Designing a minibinder for a Calx-beta domain-containing protein

The target is a Calx-beta domain-containing protein from Hyphomicrobiales.

Target sequence: MSRKLSSNLRVRAAVTPQDISAARTSPFLDVSGAGRVLAAVTVATVAATKKVTVQFRQATDAAGTGARNLGSAVEKVAPAGGAALDLIAEVKVEDLDDDCAFVAVVLSSDNGSAVNGSAMLILGDNRFNP

Starting binder: QSYEEELAKAFEEFKNNPSQSTFNKLVRVLRKQMNEDDAKALEEFMSFMAGNMEEMLEDPGVSKAELIAAMENFIRGFKLLRKILKSQ

Co-folded model of the target and the binder:
């Protein structure tokens, strides 16, 4: 028995691999037609007790007009000895303010030195299940 | 040779000599883990990550350490995306 599942997930660049010890904001992506947005984040070794923070932002247009937080920040703290960290954060498109249809993500770390991190945005909609 | 061994070898070659040639070999190894069911999402990821790496490889201001870190995050991002796709 063979099943072919058509993926309706769309993957977009958000934060290309770079130092995230300063906050990096992705482009604002049009999320009209999606139901959910995931940020999938990979970060190199973060020192023990230091963290990676992911914050979704919403805006009225691609330029980031009226940008403001969407939901709470999601954090992951490195364990004793430090570690590379992966993090997934999610927002529902229904939770955007009525005037906003664009989403970005802010990726940062309080690591005391430079640390490479990246993020992709994954657009999905469980309302369109083929 | 297992996929993980082949990937580790290709990554080591890239770390020793970051170049379009060693990058291309790494990408070919990553592509062995792409399946038909997830091809669209994985191709979208590969397209923008490969574009980013090629820009970095051509930029004389990008250090070897920066190239290695970026390629490591590319590999880890690919694996994370595959994990996400399997769980959906």
């Amino acid at each position: 028995m063979s099943r072919k599942l058509s993926s309706n997930l769309r993957v977009r660049a958000a934060v290309t691999p770079q130092d995230i010890s300063a906050a990096r904001t992705s482009p604002f992506l049009d999320v009209s037609g999606a139901g959910r947005v995931l940020a999938a984040v990979t970060v190199a070794t973060v020192a023990a007790t230091k963290k990676v923070t992911v914050q979704f932002r919403q805006a009225t247009d691609a330029a980031g007009t009226g940008a403001r937080n969407l939901g709470s920040a999601v954090e992951k703290v490195a364990p004793a000895g430090g570690a590379a960290l992966d993090l997934i954060a999610e927002v529902k498109v229904e939770d955007l303010d009525d005037d906003c249809a664009f989403v970005a993500v802010v990726l940062s770390s309080d690591n005391g030195s430079a640390v490479n991190g990246s993020a992709m945005l994954i657009l999905g909609d469980n309302r369109f299940n083929p | 040779q297992s996929y993980e061994e082949e990937l580790a070898k290709a990554f080591e070659e890239f770390k020793n000599n970051p170049s379009q040639s060693t990058f291309n070999k790494l990408v070919r190894v990553l592509r062995k883990q792409m399946n038909e069911d997830d091809a669209k999402a994985l191709e979208e990821f590969m397209s923008f990550m490969a574009g980013n790496m090629e820009e970095m490889l051509e930029d004389p201001g990008v250090s070897k350490a920066e190239l290695i870190a970026a390629m490591e995050n590319f590999i880890r991002g690919f694996k994370l995306l595959r994990k996400i796709l399997k769980s959906q």

All structures and outcomes here are computed predictions, with no measured affinity behind them.

What happens with the binder replacements Asn73Val and Gln88Met? Asn73, in the fourth helix, packs against target Pro17 and hydrogen-bonds to Thr42 and Asn116; the terminal Gln88 touches target Leu9.

Result: The design is about as likely to bind, by the model, so the starting binder remains the baseline. Met88 still meets Leu9, while Val73 rests on target Pro17, Thr42 and Asn116 through Ser118. Packing may compensate for the lost hydrogen bonds.

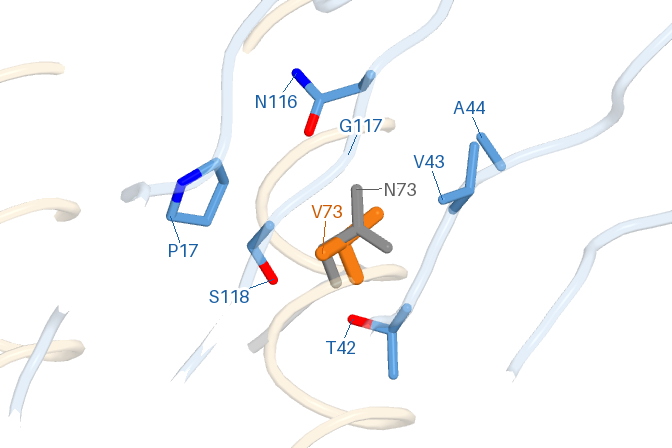
Asn73Val near target Pro17, Thr42 and Asn116, with the old side chain gray, the new one orange and target residues blue. In every panel, a dashed line is a polar contact in that particular model; some don't hold up in repeat predictions, and the text doesn't count them.

How does Asn73Phe fare alongside Leu80Glu? Leu80, further along the same helix, lies against target Ala40, Thr42 and Ile88.

Result: It is far inferior by the score, with no reliable docking. The ring may be too bulky, or glutamate may put a charge on a largely nonpolar patch.

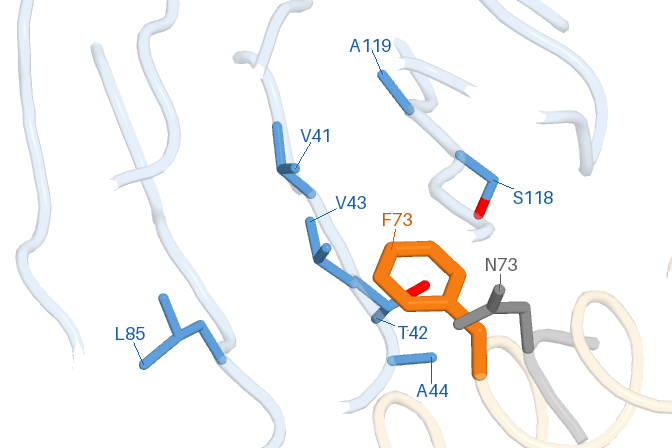
Asn73Phe overlaid on the baseline pose, near target Thr42, Val43 and Ser118.

What about Ala41Leu with Asn73Asp? Ala41, in the third helix, only grazes target Leu9 and Val11, whereas Asn73 hydrogen-bonds to the target.

Result: Binding is much less likely, by the model, which finds no convincing placement. Aspartate adds charge and lacks asparagine's hydrogen-bond donor, but crowding by leucine could also be responsible.

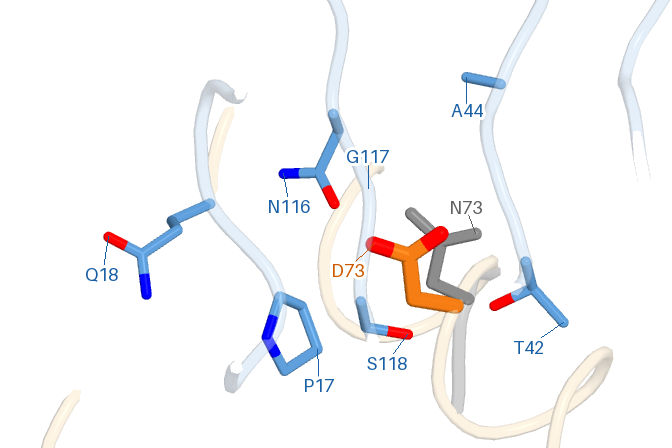
Asn73Asp overlaid on the baseline pose, near target Pro17, Thr42 and Asn116.

What follows from Arg76Leu and Leu81Asp, both in the fourth helix? Arg76 packs on target Thr42, hydrogen-bonds to the backbone of Val43 and Leu85, and forms a salt bridge with Asp86. Leu81 contacts target Val11, Met120 and Ile122.

Result: By the score, this design is greatly inferior. The binder docks differently, with Leu76 on target Pro17 and Asp81 against Thr42 through Ala44, near the similarly charged Asp86. Losing either a polar anchor or a hydrophobic one could explain the move.

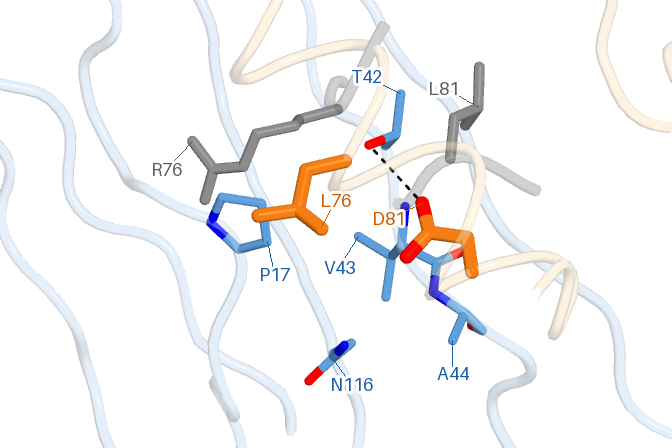
Leu81Asp and Arg76Leu near target Pro17, Thr42 and Ala44, with the baseline binder overlaid on this design's pose.

How does the third helix respond to Phe45Met and Asn52Val? Phe45 rests on target Met120, and Asn52 on Thr16.

Result: The score is essentially level, and the baseline stays. Both new residues keep the same partners, suggesting that these contacts need neither a ring nor an amide.

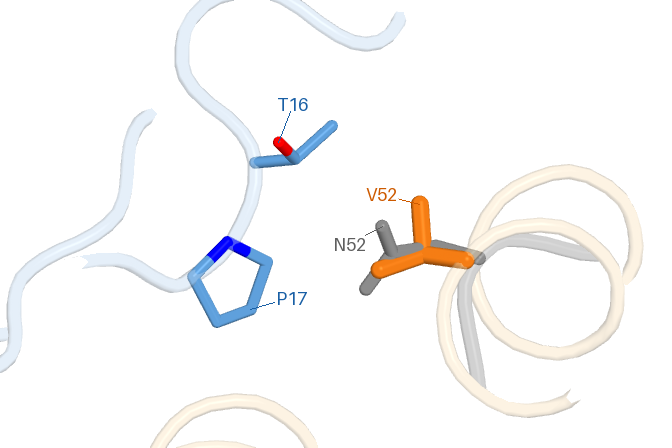
Asn52Val beside target Thr16 and Pro17.

What do Ala41Ser and Arg76Glu do together? Ala41 brushes target Leu9 and Val11, while Arg76 pairs with Asp86.

Result: The model makes this design far less likely to bind. It shifts position, bringing Ser41 to target Asp86 and Leu87 and leaving Glu76 just within reach of Pro17. Glutamate would repel Asp86 in the original arrangement, a plausible cause, though serine may contribute.

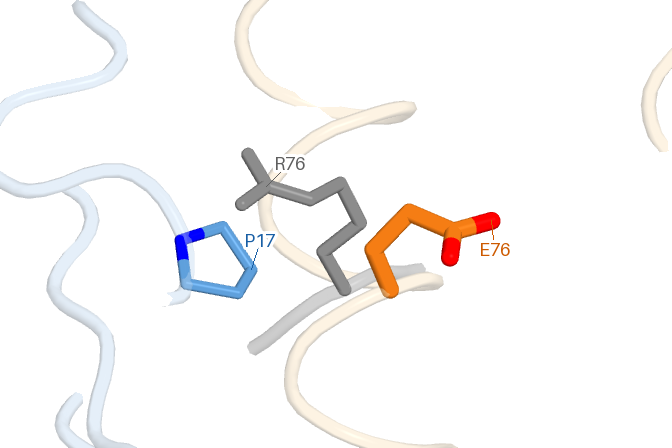
Arg76Glu near target Pro17, with the baseline binder overlaid on this design's pose.

What is the effect of Phe48Met with Leu81Gly? Phe48, in the third helix, covers target Arg12 and Ala13; Leu81 sits on the Val11, Met120 and Ile122 patch.

Result: The design is markedly inferior by the score and has no dependable placement. Glycine removes a hydrophobic side chain and tends to loosen helices, while methionine lacks the flat ring. Either could matter.

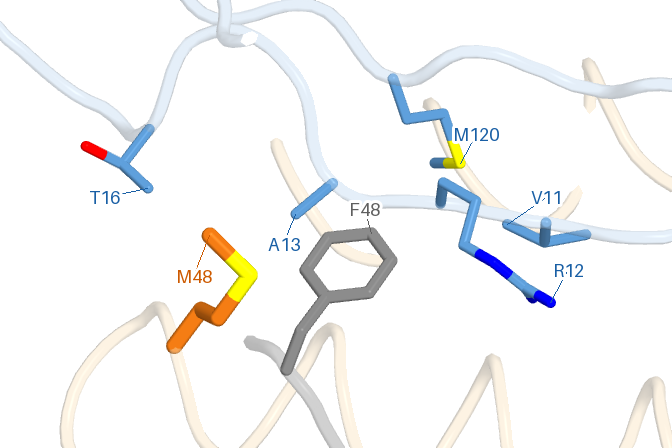
Phe48Met near target Val11, Arg12 and Ala13.

What comes of Glu44Lys and Ala69Glu? Glu44, in the third helix, packs on target Val11, hydrogen-bonds to its backbone and forms a salt bridge with Arg12. Ala69, in the fourth, touches target Asn116.

Result: By the model, binding is far less likely, and the docking is uncertain. Lysine facing arginine is a suspect, but this pair cannot separate the two replacements.

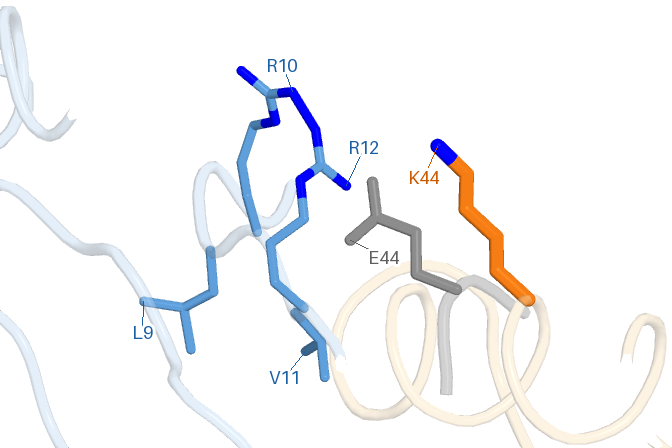
Glu44Lys overlaid on the baseline pose, near target Arg10, Val11 and Arg12.

And Glu44Lys alone, at the position that meets target Val11 and Arg12?

Result: This too is far inferior by the score. Lys44 lies near the positive Arg12, without the salt bridge or backbone hydrogen bond. This replacement suffices for a large loss, probably because attraction becomes repulsion.

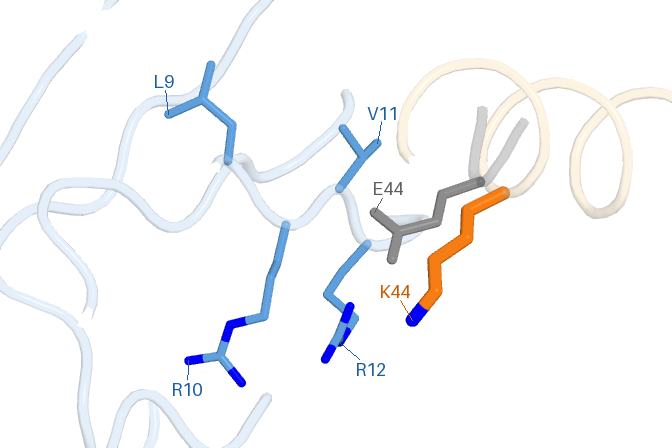
Glu44Lys beside target Arg10, Val11 and Arg12.

What does Ala41Pro do, where alanine skims target Leu9 and Val11?

Result: The design is more likely to bind, by the model, and becomes the baseline, carrying Pro41 forward. Proline touches the same residues just as lightly. Glu44 gains packing on target Arg10 and Phe48 on Ala14, while Leu81 and Ile84 lose Ile122. Proline's rigid backbone may adjust how the helix sits, but the contacts do not clearly explain the gain.

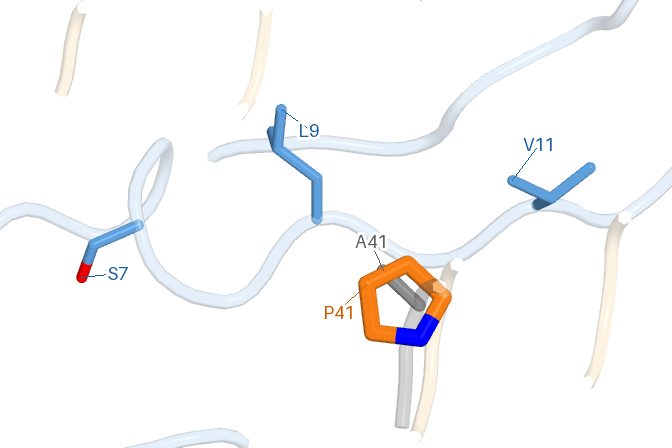
Ala41Pro near target Leu9 and Val11.

How do Phe48Ser and Ala70Val compare with this baseline? Phe48 now spans target Val11 through Ala14, and Ala70, in the fourth helix, touches Pro17.

Result: The score marks them as much inferior. Val70 keeps Pro17, but Ser48 reaches only Ala13. Losing the ring's broad coverage is the likelier cause, although valine is not tested alone.

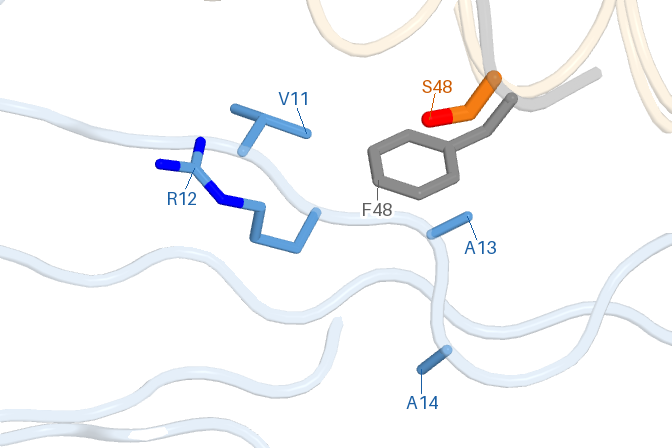
Phe48Ser beside target Val11, Arg12, Ala13 and Ala14.

What happens with Arg76Lys, where arginine engages target Asp86 and the backbone of Val43 and Leu85?

Result: Binding becomes much less likely, by the model, and no trustworthy arrangement emerges. Positive charge alone seems insufficient. Arginine's branched guanidinium group can hydrogen-bond in a geometry that lysine probably cannot match.

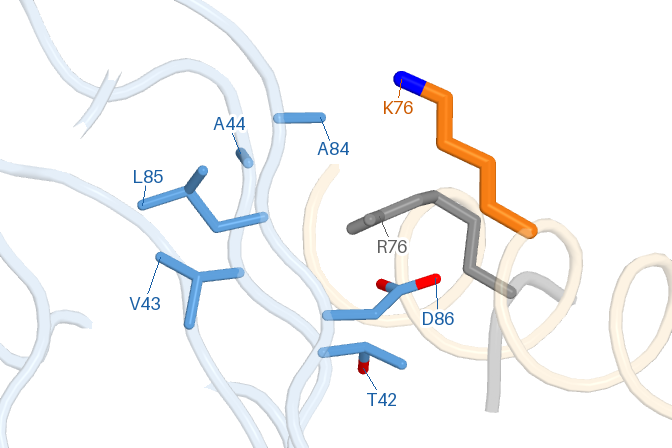
Arg76Lys overlaid on the baseline pose, near target Val43, Leu85 and Asp86.

What about Ala69Thr and Gln88Ser? Ala69 meets target Asn116, and in this baseline Gln88 rests on Ser6.

Result: The pair is far inferior by the score. Thr69 retains Asn116, while Ser88 makes only faint contact with target Ser6 and Leu9. These modest changes do not account for so large a drop.

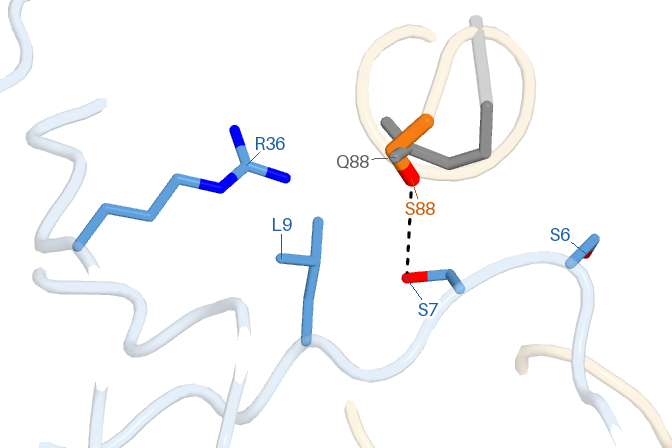
Gln88Ser near target Ser6 and Leu9.

Where do Phe45Tyr and Asn73Leu lead? Phe45 lies on target Met120; Asn73 packs against Pro17 and Thr42 and hydrogen-bonds to Asn116.

Result: This design is superior by the score, and both replacements join Pro41 in the baseline. Tyr45 keeps Met120, and Leu73 nestles among target Pro17, Thr42, Val43, Asn116 and Gly117. Glu44 loses a salt bridge to target Arg10, and Ala69 loses Asn116. A medium aliphatic side chain may suit position 73, consistent with the tolerated valine, though tyrosine could share the credit.

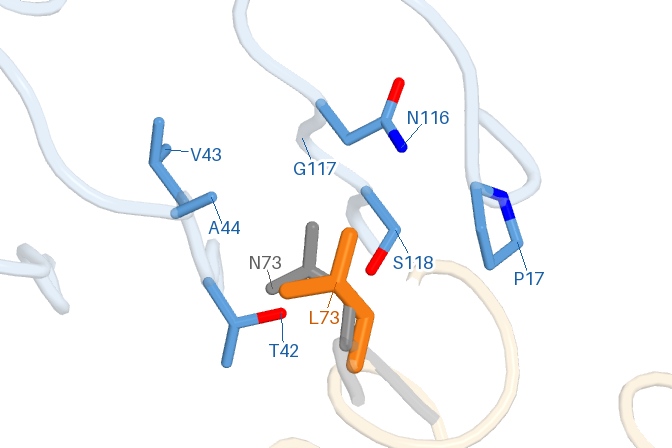
Asn73Leu among target Pro17, Thr42, Val43, Asn116 and Gly117.

What do Pro41Phe and Leu80Gly bring? Pro41 lightly touches target Ser6, Leu9 and Val11, and Leu80 packs against Ala40 and Thr42.

Result: The design is far less likely to bind, by the model, with no credible docking. Phenylalanine may crowd its site, or glycine may leave a gap in the hydrophobic packing.

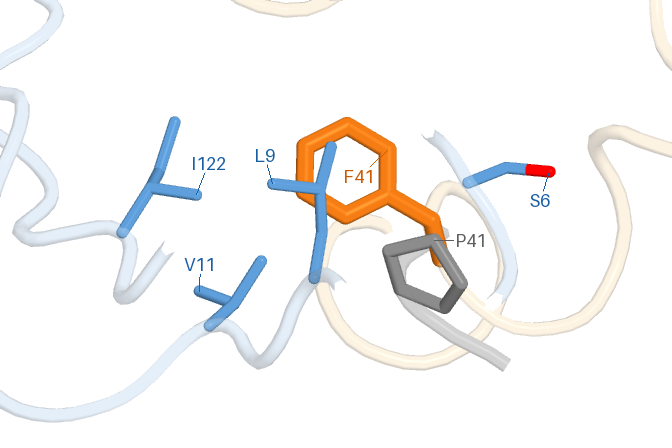
Pro41Phe near target Ser6, Leu9 and Val11.

How does Leu85Ile fare near the end of the fourth helix, where leucine contacts target Ser6 and Leu9?

Result: The score hardly moves, and Leu85 is retained. Ile85 only grazes Leu9, but Pro41 now packs against that target residue, perhaps compensating.

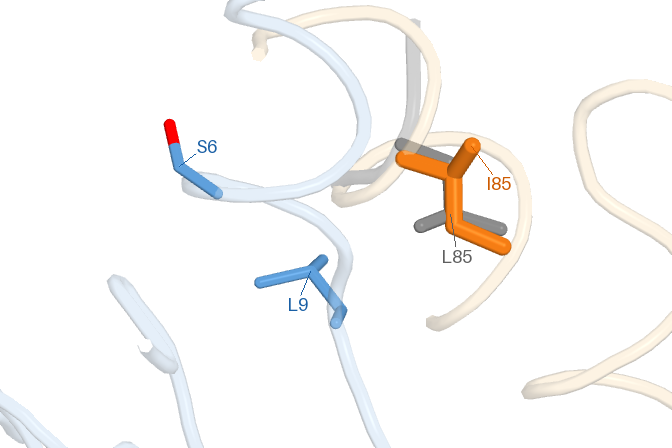
Leu85Ile beside target Ser6 and Leu9.

What happens with Lys40Asn in the third helix, where lysine lies against the similarly charged target Arg10?

Result: By the model, binding is about equally likely, so Lys40 stays. Asn40 scarcely reaches Arg10, and Glu44 regains its salt bridge there. Relieved repulsion may be offset by lost packing.

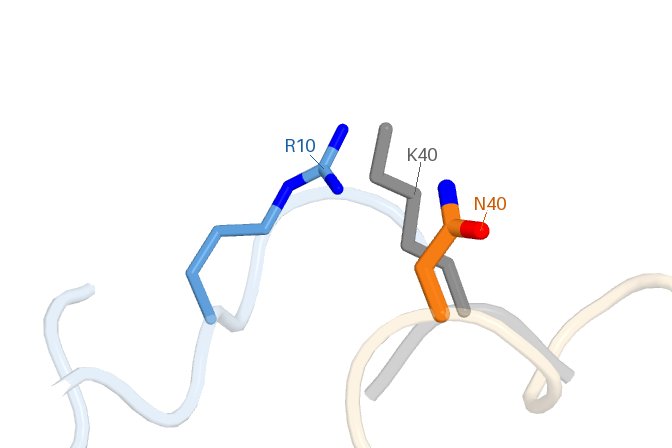
Lys40Asn beside target Arg10.

The best design overall carries Ala41Pro, Phe45Tyr and Asn73Leu. It is superior to the start by the score, and its interface is predicted with confidence.

Final binder: QSYEEELAKAFEEFKNNPSQSTFNKLVRVLRKQMNEDDAKPLEEYMSFMAGNMEEMLEDPGVSKAELIAAMELFIRGFKLLRKILKSQ

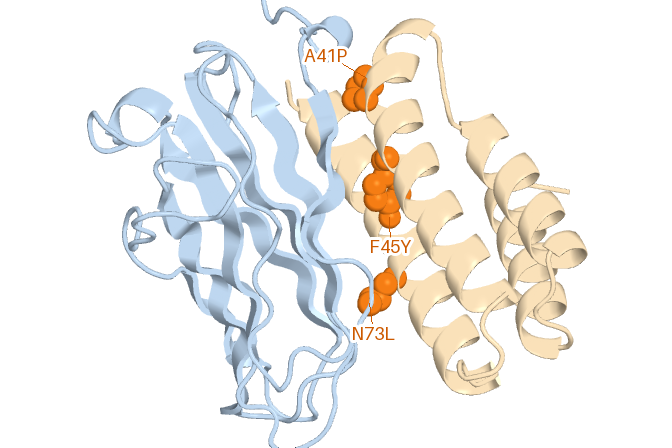
The final complex, with the target pale blue, the binder pale orange and side chains that differ from the start as orange spheres.

For this target, the predictions favor two polar anchors on the binder: Glu44 facing target Val11 and Arg12, and Arg76 facing Asp86 and the nearby backbone. Lysine is disfavored at both, even as a lone replacement.

Around these anchors, they favor hydrophobic packing: Phe48 over target Val11 through Ala13, Leu80 on Ala40 and Thr42, and Leu81 on Val11, Met120 and Ile122. Shrinking these side chains, or making either leucine acidic, looks risky, although that evidence comes from paired replacements.

The predictions also favor proline at binder position 41, and leucine at 73 together with tyrosine at 45. Binder positions 40, 45, 52 and 85 tolerate the alternatives tried. Bulky residues at 41, phenylalanine or aspartate at 73, and threonine or glutamate at 69 appear only in poorly scoring pairs, so they call for caution, though none is individually shown to be at fault.